The target is a hydrogenase maturation protease from Roseateles.

Target sequence: MPFIPSQPCLSEPRHLLCLGNALHGDDGLGPALAQALLAAPQLLPADVRVYEVGTRGLDALALFEGCRQVLLIDASEPRGQPGRIWQGSAADLLSQWQVLFDSAPTDHGGGLGFLLRAAASLEGAPEVEVILLEAQQLRAFSPGLSAAVQAAMPALIARVQAALEPAYVV

Starting minibinder: MDYEALRRFLGLDDEELRRYQELIERARRLSGRAEELIEKGFEIAREEVRSGRLSREEAKEFFFSFLEALQKIAERRARQ

The two are predicted to dock like this:
Amino acid sequence: MPFIPSQPCLSEPRHLLCLGNALHGDDGLGPALAQALLAAPQLLPADVRVYEVGTRGLDALALFEGCRQVLLIDASEPRGQPGRIWQGSAADLLSQWQVLFDSAPTDHGGGLGFLLRAAASLEGAPEVEVILLEAQQLRAFSPGLSAAVQAAMPALIARVQAALEPAYVV
Amino acid sequence: MDYEALRRFLGLDDEELRRYQELIERARRLSGRAEELIEKGFEIAREEVRSGRLSREEAKEFFFSFLEALQKIAERRARQ
């Protein structure tokens, strides 16, 4: 007889955390994703809660509680291929940070690393996956997505949908 | 929490240290597990600075924000 997970673990929602600041160029891609998905709730399974998270991501730490899974969306620093998507576990990101980004993290990237390590320290920490979309520019007080990032948003939505597909039967 | 270790590592002046102490004491009043999480956050801050991923000034900002986040977690748990 196959093992059936206990209901308290499976009854908890999944959290989609969209990080960023709409005032700072392509750092608004997380907020833009959140707004698009909240306006079309049929795009995601019913057990997913979408959260738009503030400028530093550390406010998100409270949202790593009360859920069985976190999918975290953030912008990554410009490196010449705006719109490029990276996806992996939080552990993959933390273990491969220097190799994947080939430089010391910026303030934005360092903040994400701190958040993920802090979240892993919580009792009952959920499974955490991260999707990063490479920005073209993160200029402060310059709202609006670059053309390259705007063009990549449908691919980002498809990646999020794939990462959060329902698994109704074990 | 060893406040002298905190002061030395982050380079806090007296005003900054008082603000950190206030946040830590607030978190302790809201949650019996606050001390363990505060110590883990300080350990993370130390590792980030040692690795070169954050400057000392950045670590001060992130650790302060971490303490604020712990307060939000405790408040959320109290409402449930």

Every structure and outcome here is a computer prediction, not a laboratory measurement.

## Round 1

What does Met1Val/Glu48Ser do to binding? It greatly impairs predicted binding, and the starting design remains the incumbent. Binder Met1 has no steady target contact, whereas Glu48, on helix 3, forms a salt bridge with target Arg117. Serine cannot supply that charge, which may matter here, but the variant has no reliable pose to inspect.

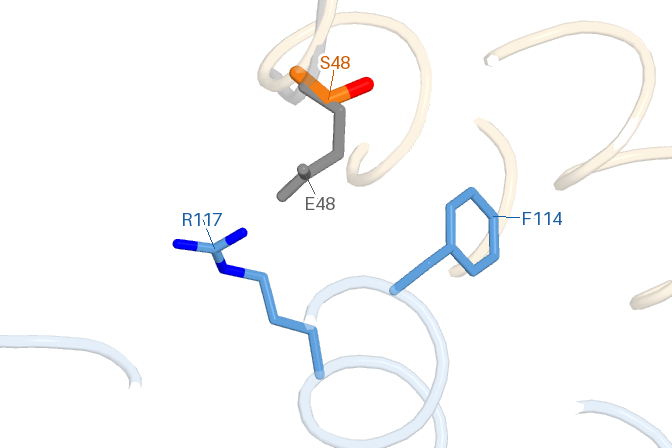
Glu48Ser overlaid on the earlier pose near target Phe114 and Arg117, with the old side chain gray, the new one orange and target residues blue. Each close-up shows one of several predicted models, with close polar atoms joined by dashes; the discussion ignores those that don't recur across predictions.

## Round 2

How would you describe the impact of Glu36Arg/Arg56Pro? Negative, most likely, so the incumbent stays. Neither original binder residue touches the target steadily, and the variant's placement is uncertain. Contacts offer no explanation, though proline might disturb helix 4.

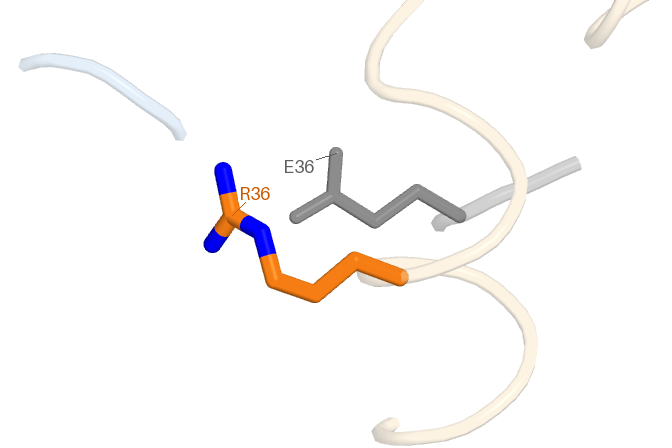
Glu36Arg, with no target residue near enough to draw.

## Round 3

Which binds more strongly, Glu48Ser/Glu75Gln or the incumbent? The incumbent, by a wide predicted margin. Binder Glu75 has no stable contact to lose, but Glu48 again gives up its pairing with target Arg117, and no convincing pose emerges. Two such losses suggest that the starting design depends on this bridge.

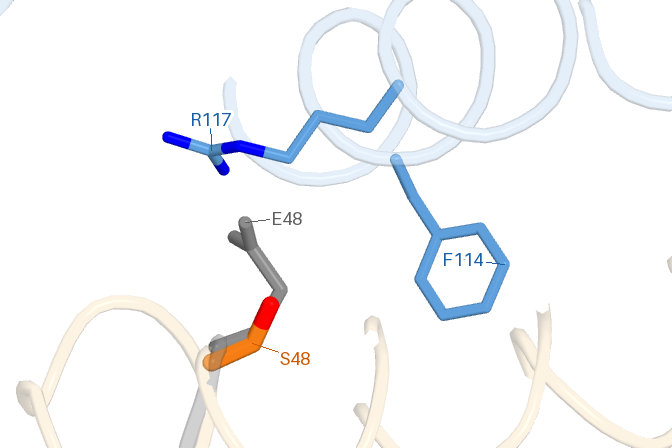
Glu48Ser overlaid on the earlier pose, beside target Phe114 and Arg117.

## Round 4

What should we expect of Arg53Lys/Glu61Lys/Arg77Met? Binding is likely much impaired, and the mutations are dropped. Binder Arg53 rests on target Pro105, Glu61 grazes target Arg56, and Arg77 pairs with target Glu65. Methionine cannot form that salt bridge, and Lys61 could repel the arginine, but without a dependable pose both are conjectures.

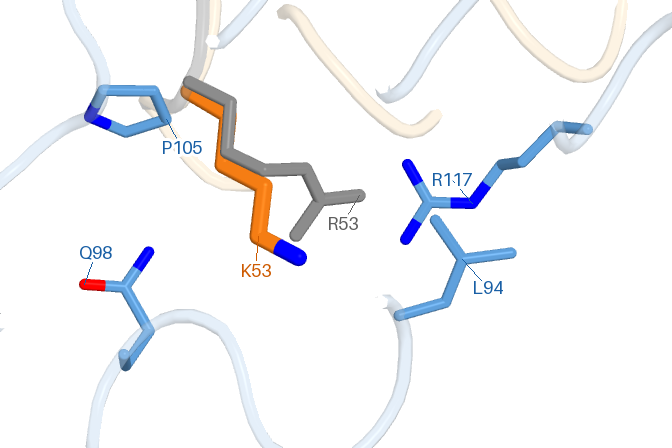
Arg53Lys overlaid on the earlier pose, near target Pro105 and Arg117.

## Round 5

Is the effect of Glu48Gly/Phe62Ile on affinity positive, negative or null? Negative, by prediction, so neither is kept. Binder Glu48 loses its charge, and Phe62 loses the ring lying against target Leu58, Gly110, Gly111 and Phe114. Glycine also tends to loosen helices. The pose is uncertain, and the causes cannot be separated.

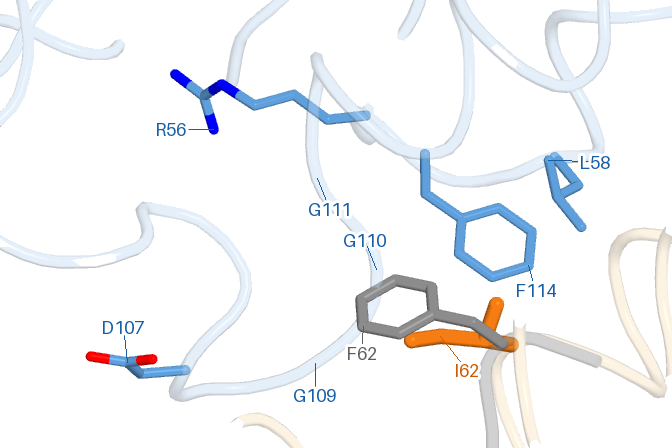
Phe62Ile near target Leu58, Gly110, Gly111 and Phe114.

## Round 6

Does Phe62Ala/Phe63Tyr/Phe66Tyr leave affinity unchanged? No, predicted affinity rises, and this becomes the incumbent. On binder helix 4, Ala62 retains only target Phe114, which position 63 still just brushes. Tyr66 keeps target Leu61, Phe114 and Ala118 and adds Leu58. Shrinking one side chain may let the neighboring ring settle into this greasy patch, even though binder Glu68 now approaches the like-charged target Asp59.

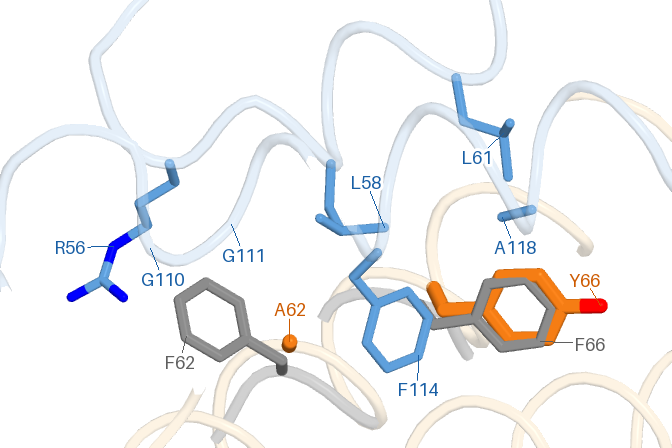
Phe66Tyr and Phe62Ala among target Leu58, Leu61, Phe114 and Ala118.

## Round 7

How does Arg33Lys/Glu75Gln affect binding? Modelled binding improves, and both carry forward. Binder Arg33 by now hardly reaches target Glu123, whereas Lys33 forms a salt bridge with it. Gln75 stays clear of the target, and binder Glu68 no longer sits near target Asp59. Better charge matching plausibly explains the gain.

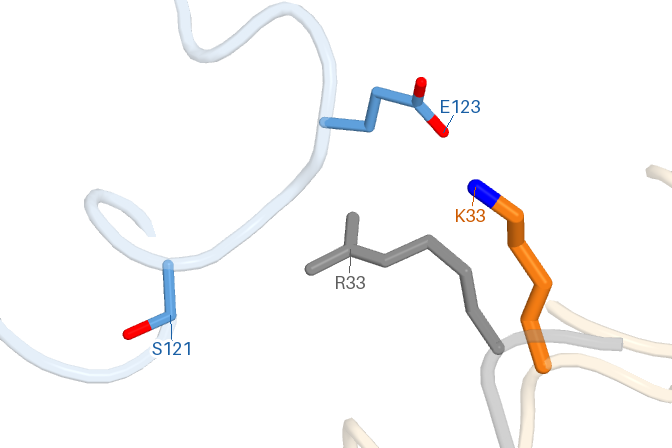
Arg33Lys beside target Ser121 and Glu123.

## Round 8

What impact would Ile44Trp/Ala45Trp have? A strongly negative one, most likely, so the incumbent stands. Binder Ile44 fits against target Phe114, Arg117 and Ala118, and Ala45 against Phe114. The pose shifts, putting both tryptophans on target Leu58, with Trp44 also on Gly109 to Gly111 and Phe114. The salt bridges from binder Lys33 and Glu48 disappear. Two large rings seem too much for this snug site.

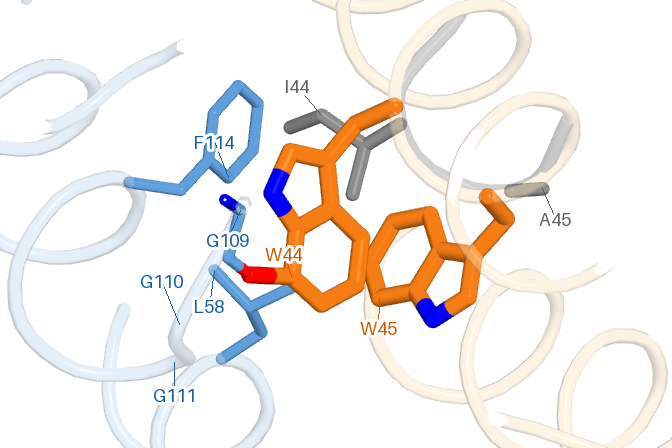
Ile44Trp and Ala45Trp near target Leu58 and Phe114, with the old binder overlaid on the new pose.

## Round 9

Which ranks higher, Ala45Val/Arg53Glu or the incumbent? The incumbent is predicted to bind far more strongly. Binder Val45 still meets target Phe114, but loop residue 53 trades target Trp97 for Gly110. The binder moves, and its Ile44 leaves target Ala118. Removing a positive charge near target Arg117 sounds helpful, yet added bulk or lost tryptophan packing may outweigh it.

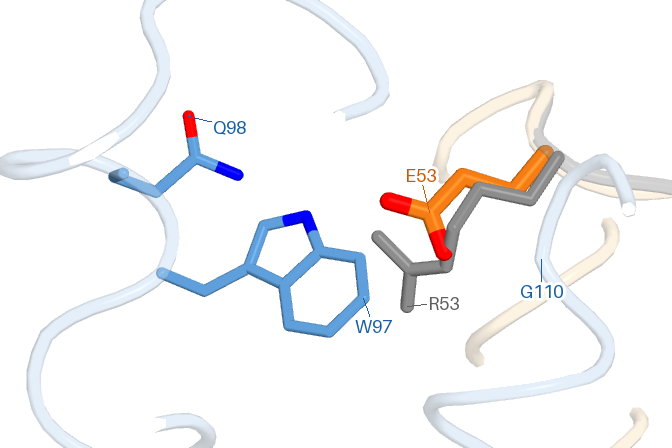
Arg53Glu near target Trp97 and Gly110, with the old binder overlaid on the new pose.

## Round 10

How should Glu61Phe/Tyr63Leu/Tyr66Ile fare? Likely far worse than the incumbent, which stays. Binder Glu61 now forms a salt bridge with target Arg56, Tyr63 leans on target Phe114, and Tyr66 spans the hydrophobic patch. The variant removes the charge and both rings and finds no reliable pose. Isoleucine may be too short to replace Tyr66.

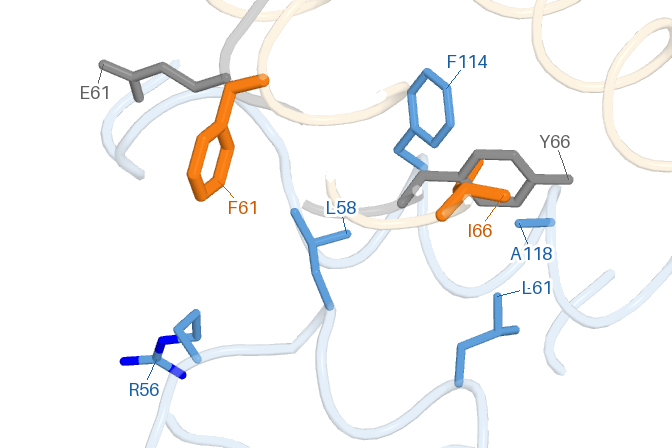
Tyr66Ile and Glu61Phe near target Arg56, Leu58, Leu61 and Phe114.

## Round 11

Does Glu36Arg/Arg50Ala raise affinity, lower it or neither? It raises computed affinity, giving a new incumbent. Unlike Glu36, binder Arg36 reaches the target, hydrogen bonding to the Ser121 backbone. Position 50 makes no steady contact either way. Binder Glu47 gains a salt bridge with target Arg117, and Leu54 meets target Phe114, while binder Arg76 loses a backbone hydrogen bond. In hindsight, round 2 may reflect the proline or the earlier background.

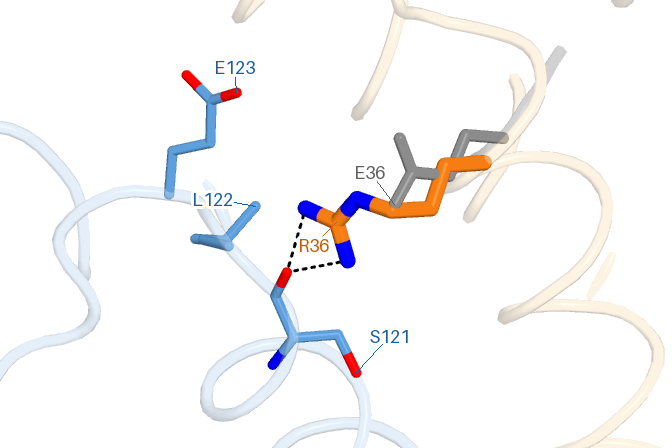
Glu36Arg beside target Ser121, Leu122 and Glu123.

## Round 12

Is affinity unchanged by Glu48Ser/Ala74Phe? No, it is predicted to increase, and both are adopted. Binder Glu48 lies against target Gly113 and Phe114 and pairs with Arg117, whereas Ser48 only skims Phe114 and Arg117. Phe74 has no steady target contact, and binder Leu54 leaves target Phe114. These contacts do not explain the gain. Perhaps the bridge acquired by binder Glu47 makes Glu48 dispensable, unlike in rounds 1 and 3.

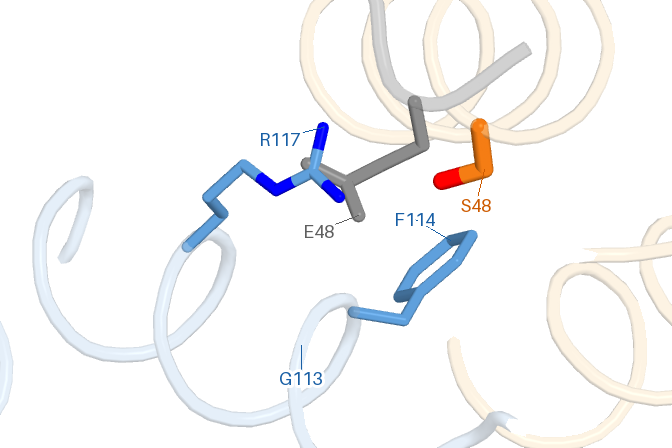
Glu48Ser near target Gly113, Phe114 and Arg117.

## Round 13

What happens to binding with Arg53Lys/Leu54Arg/Glu58Asp? It is severely impaired in the prediction, and the incumbent holds. In the binder's loop, Arg53 lies on target Trp97 and Leu54 on target Gly110, while Glu58 has no stable partner. No trustworthy pose remains. Lysine lacks arginine's flat stacking group, and Arg54 could bring charge where nonpolar packing suits better.

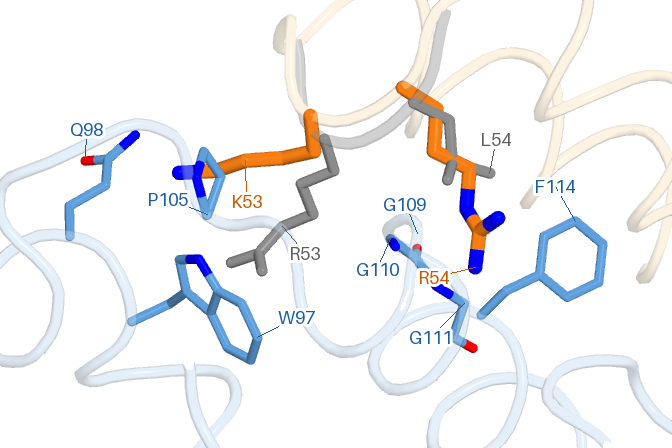
Arg53Lys and Leu54Arg overlaid on the earlier pose, near target Trp97 and Gly110.

## Round 14

What is the impact of Glu58Ala/Arg77Ile? Very negative, most likely, so neither is retained. Binder Glu58 has no lasting contact, but Arg77 bridges target Glu65 and Glu123. Isoleucine can pair with neither, and the pose becomes uncertain. Together with round 4, this suggests that position 77 needs its positive charge.

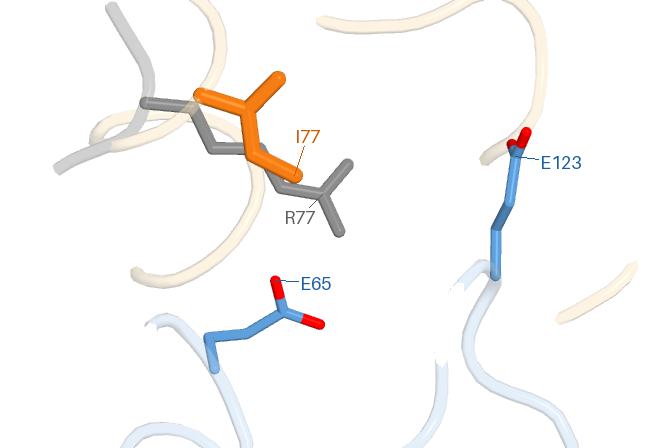
Arg77Ile near target Glu65 and Glu123.

## Round 15

Which is stronger, Arg36Met/Glu58Lys or the incumbent? Neither, as their predicted binding looks equivalent, and the incumbent stays. Binder Met36 gives up the hydrogen bond to target Ser121. Meanwhile binder Lys58 gains a salt bridge with target Asp107, and Lys72 another with target Asp59. Gains and losses may cancel.

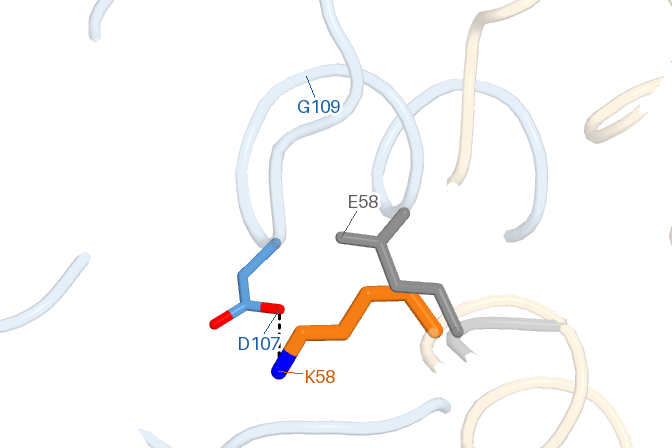
Glu58Lys beside target Asp107 and Gly109.

## Round 16

What outcome is expected for Ser48Leu/Tyr66Thr? Binding is likely much weaker, and the pair is discarded. Binder Ser48 only skims the target, whereas Tyr66 covers target Leu58, Leu61, Phe114 and Ala118. No credible pose forms. Leucine might crowd position 48, but the missing ring echoes round 10.

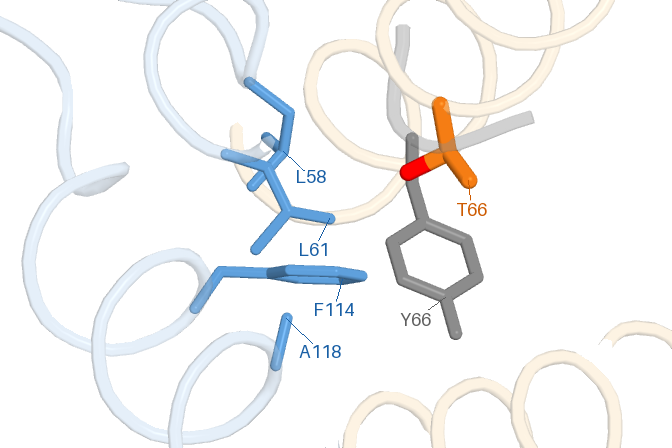
Tyr66Thr overlaid on the earlier pose, among target Leu58, Leu61, Phe114 and Ala118.

## Round 17

Does Ser65Met/Ala69Leu help affinity, hurt it or do nothing? It hurts predicted affinity badly, leaving the incumbent in place. Binder Ser65 sits against target Leu58, and Ala69 against target Leu61. Greasier side chains might seem suitable, yet the variant cannot be placed reliably. Helix 4 probably lies too close to accommodate both.

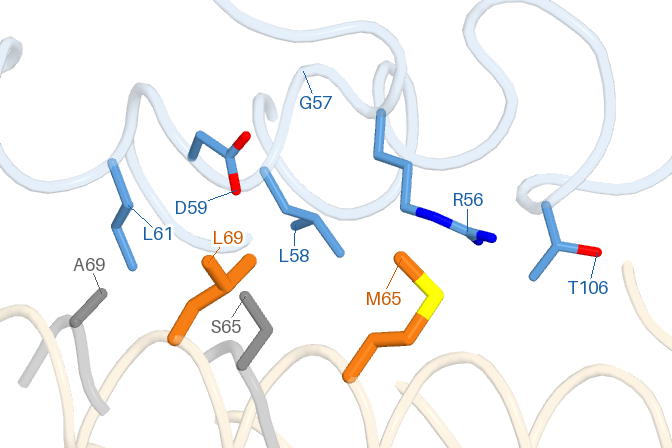
Ala69Leu and Ser65Met near target Leu58, Asp59 and Leu61.

## Round 18

Does Lys33His/Lys40Met/Ala69Val leave affinity intact? No, computed affinity drops sharply, and the incumbent stays. Binder His33 contacts target Glu123 through a hydrogen bond in place of the salt bridge. Residue 40 moves from target Ser121 to Arg117 and Ala118, and Val69 adds target Asp59 to Leu61. In the shifted pose, binder Ile44 loses target Arg117 and Ala118, and Arg53 loses target Trp97. The new contacts apparently cannot compensate.

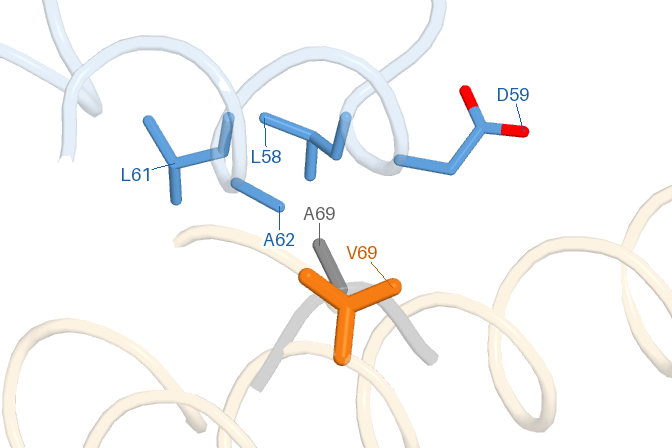
Ala69Val near target Leu58, Asp59, Leu61 and Ala62.

## What the predictions favor

The best design comes from round 12 and also carries the mutations of rounds 6, 7 and 11. It has a confidently modelled interface and is predicted to bind far better than the start.

Final sequence: MDYEALRRFLGLDDEELRRYQELIERARRLSGKAERLIEKGFEIARESVASGRLSREEAKEAYFSYLEALQKIFQRRARQ

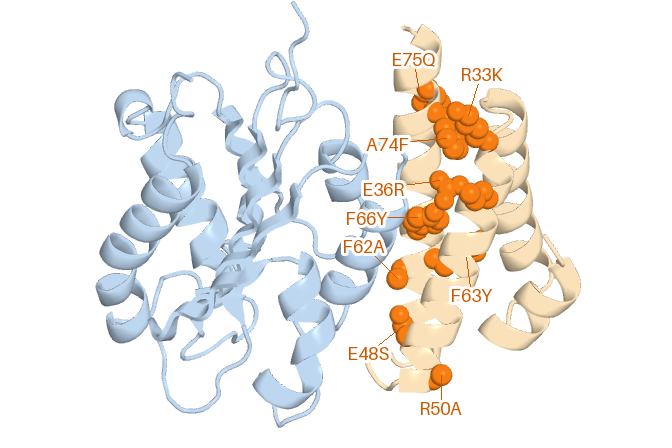
The whole final complex, with the target pale blue, the binder pale orange and side chains that differ from the start as orange spheres.

The predictions favor close packing over target Leu58, Leu61, Phe114 and Ala118. The binder supplies an aromatic ring at 66, aliphatic Ile44 and Ile73, and small side chains at 45, 62, 65 and 69. Its loop lays Arg53 on target Trp97 and Leu54 on target Gly110.

Around that core, long, positively charged side chains suit the target. Binder Lys33 and Arg77 engage target Glu123, with Arg77 also reaching Glu65, while Lys40 and the apparently replaceable Arg36 meet target Ser121. An acid at binder position 48 seems important early on but dispensable later.

Since every round combines mutations, these preferences are inferences. The predictions argue against enlarging binder positions 44, 45, 65 and 69, removing the ring at 66, reworking the loop at 53 and 54, or neutralizing Arg77.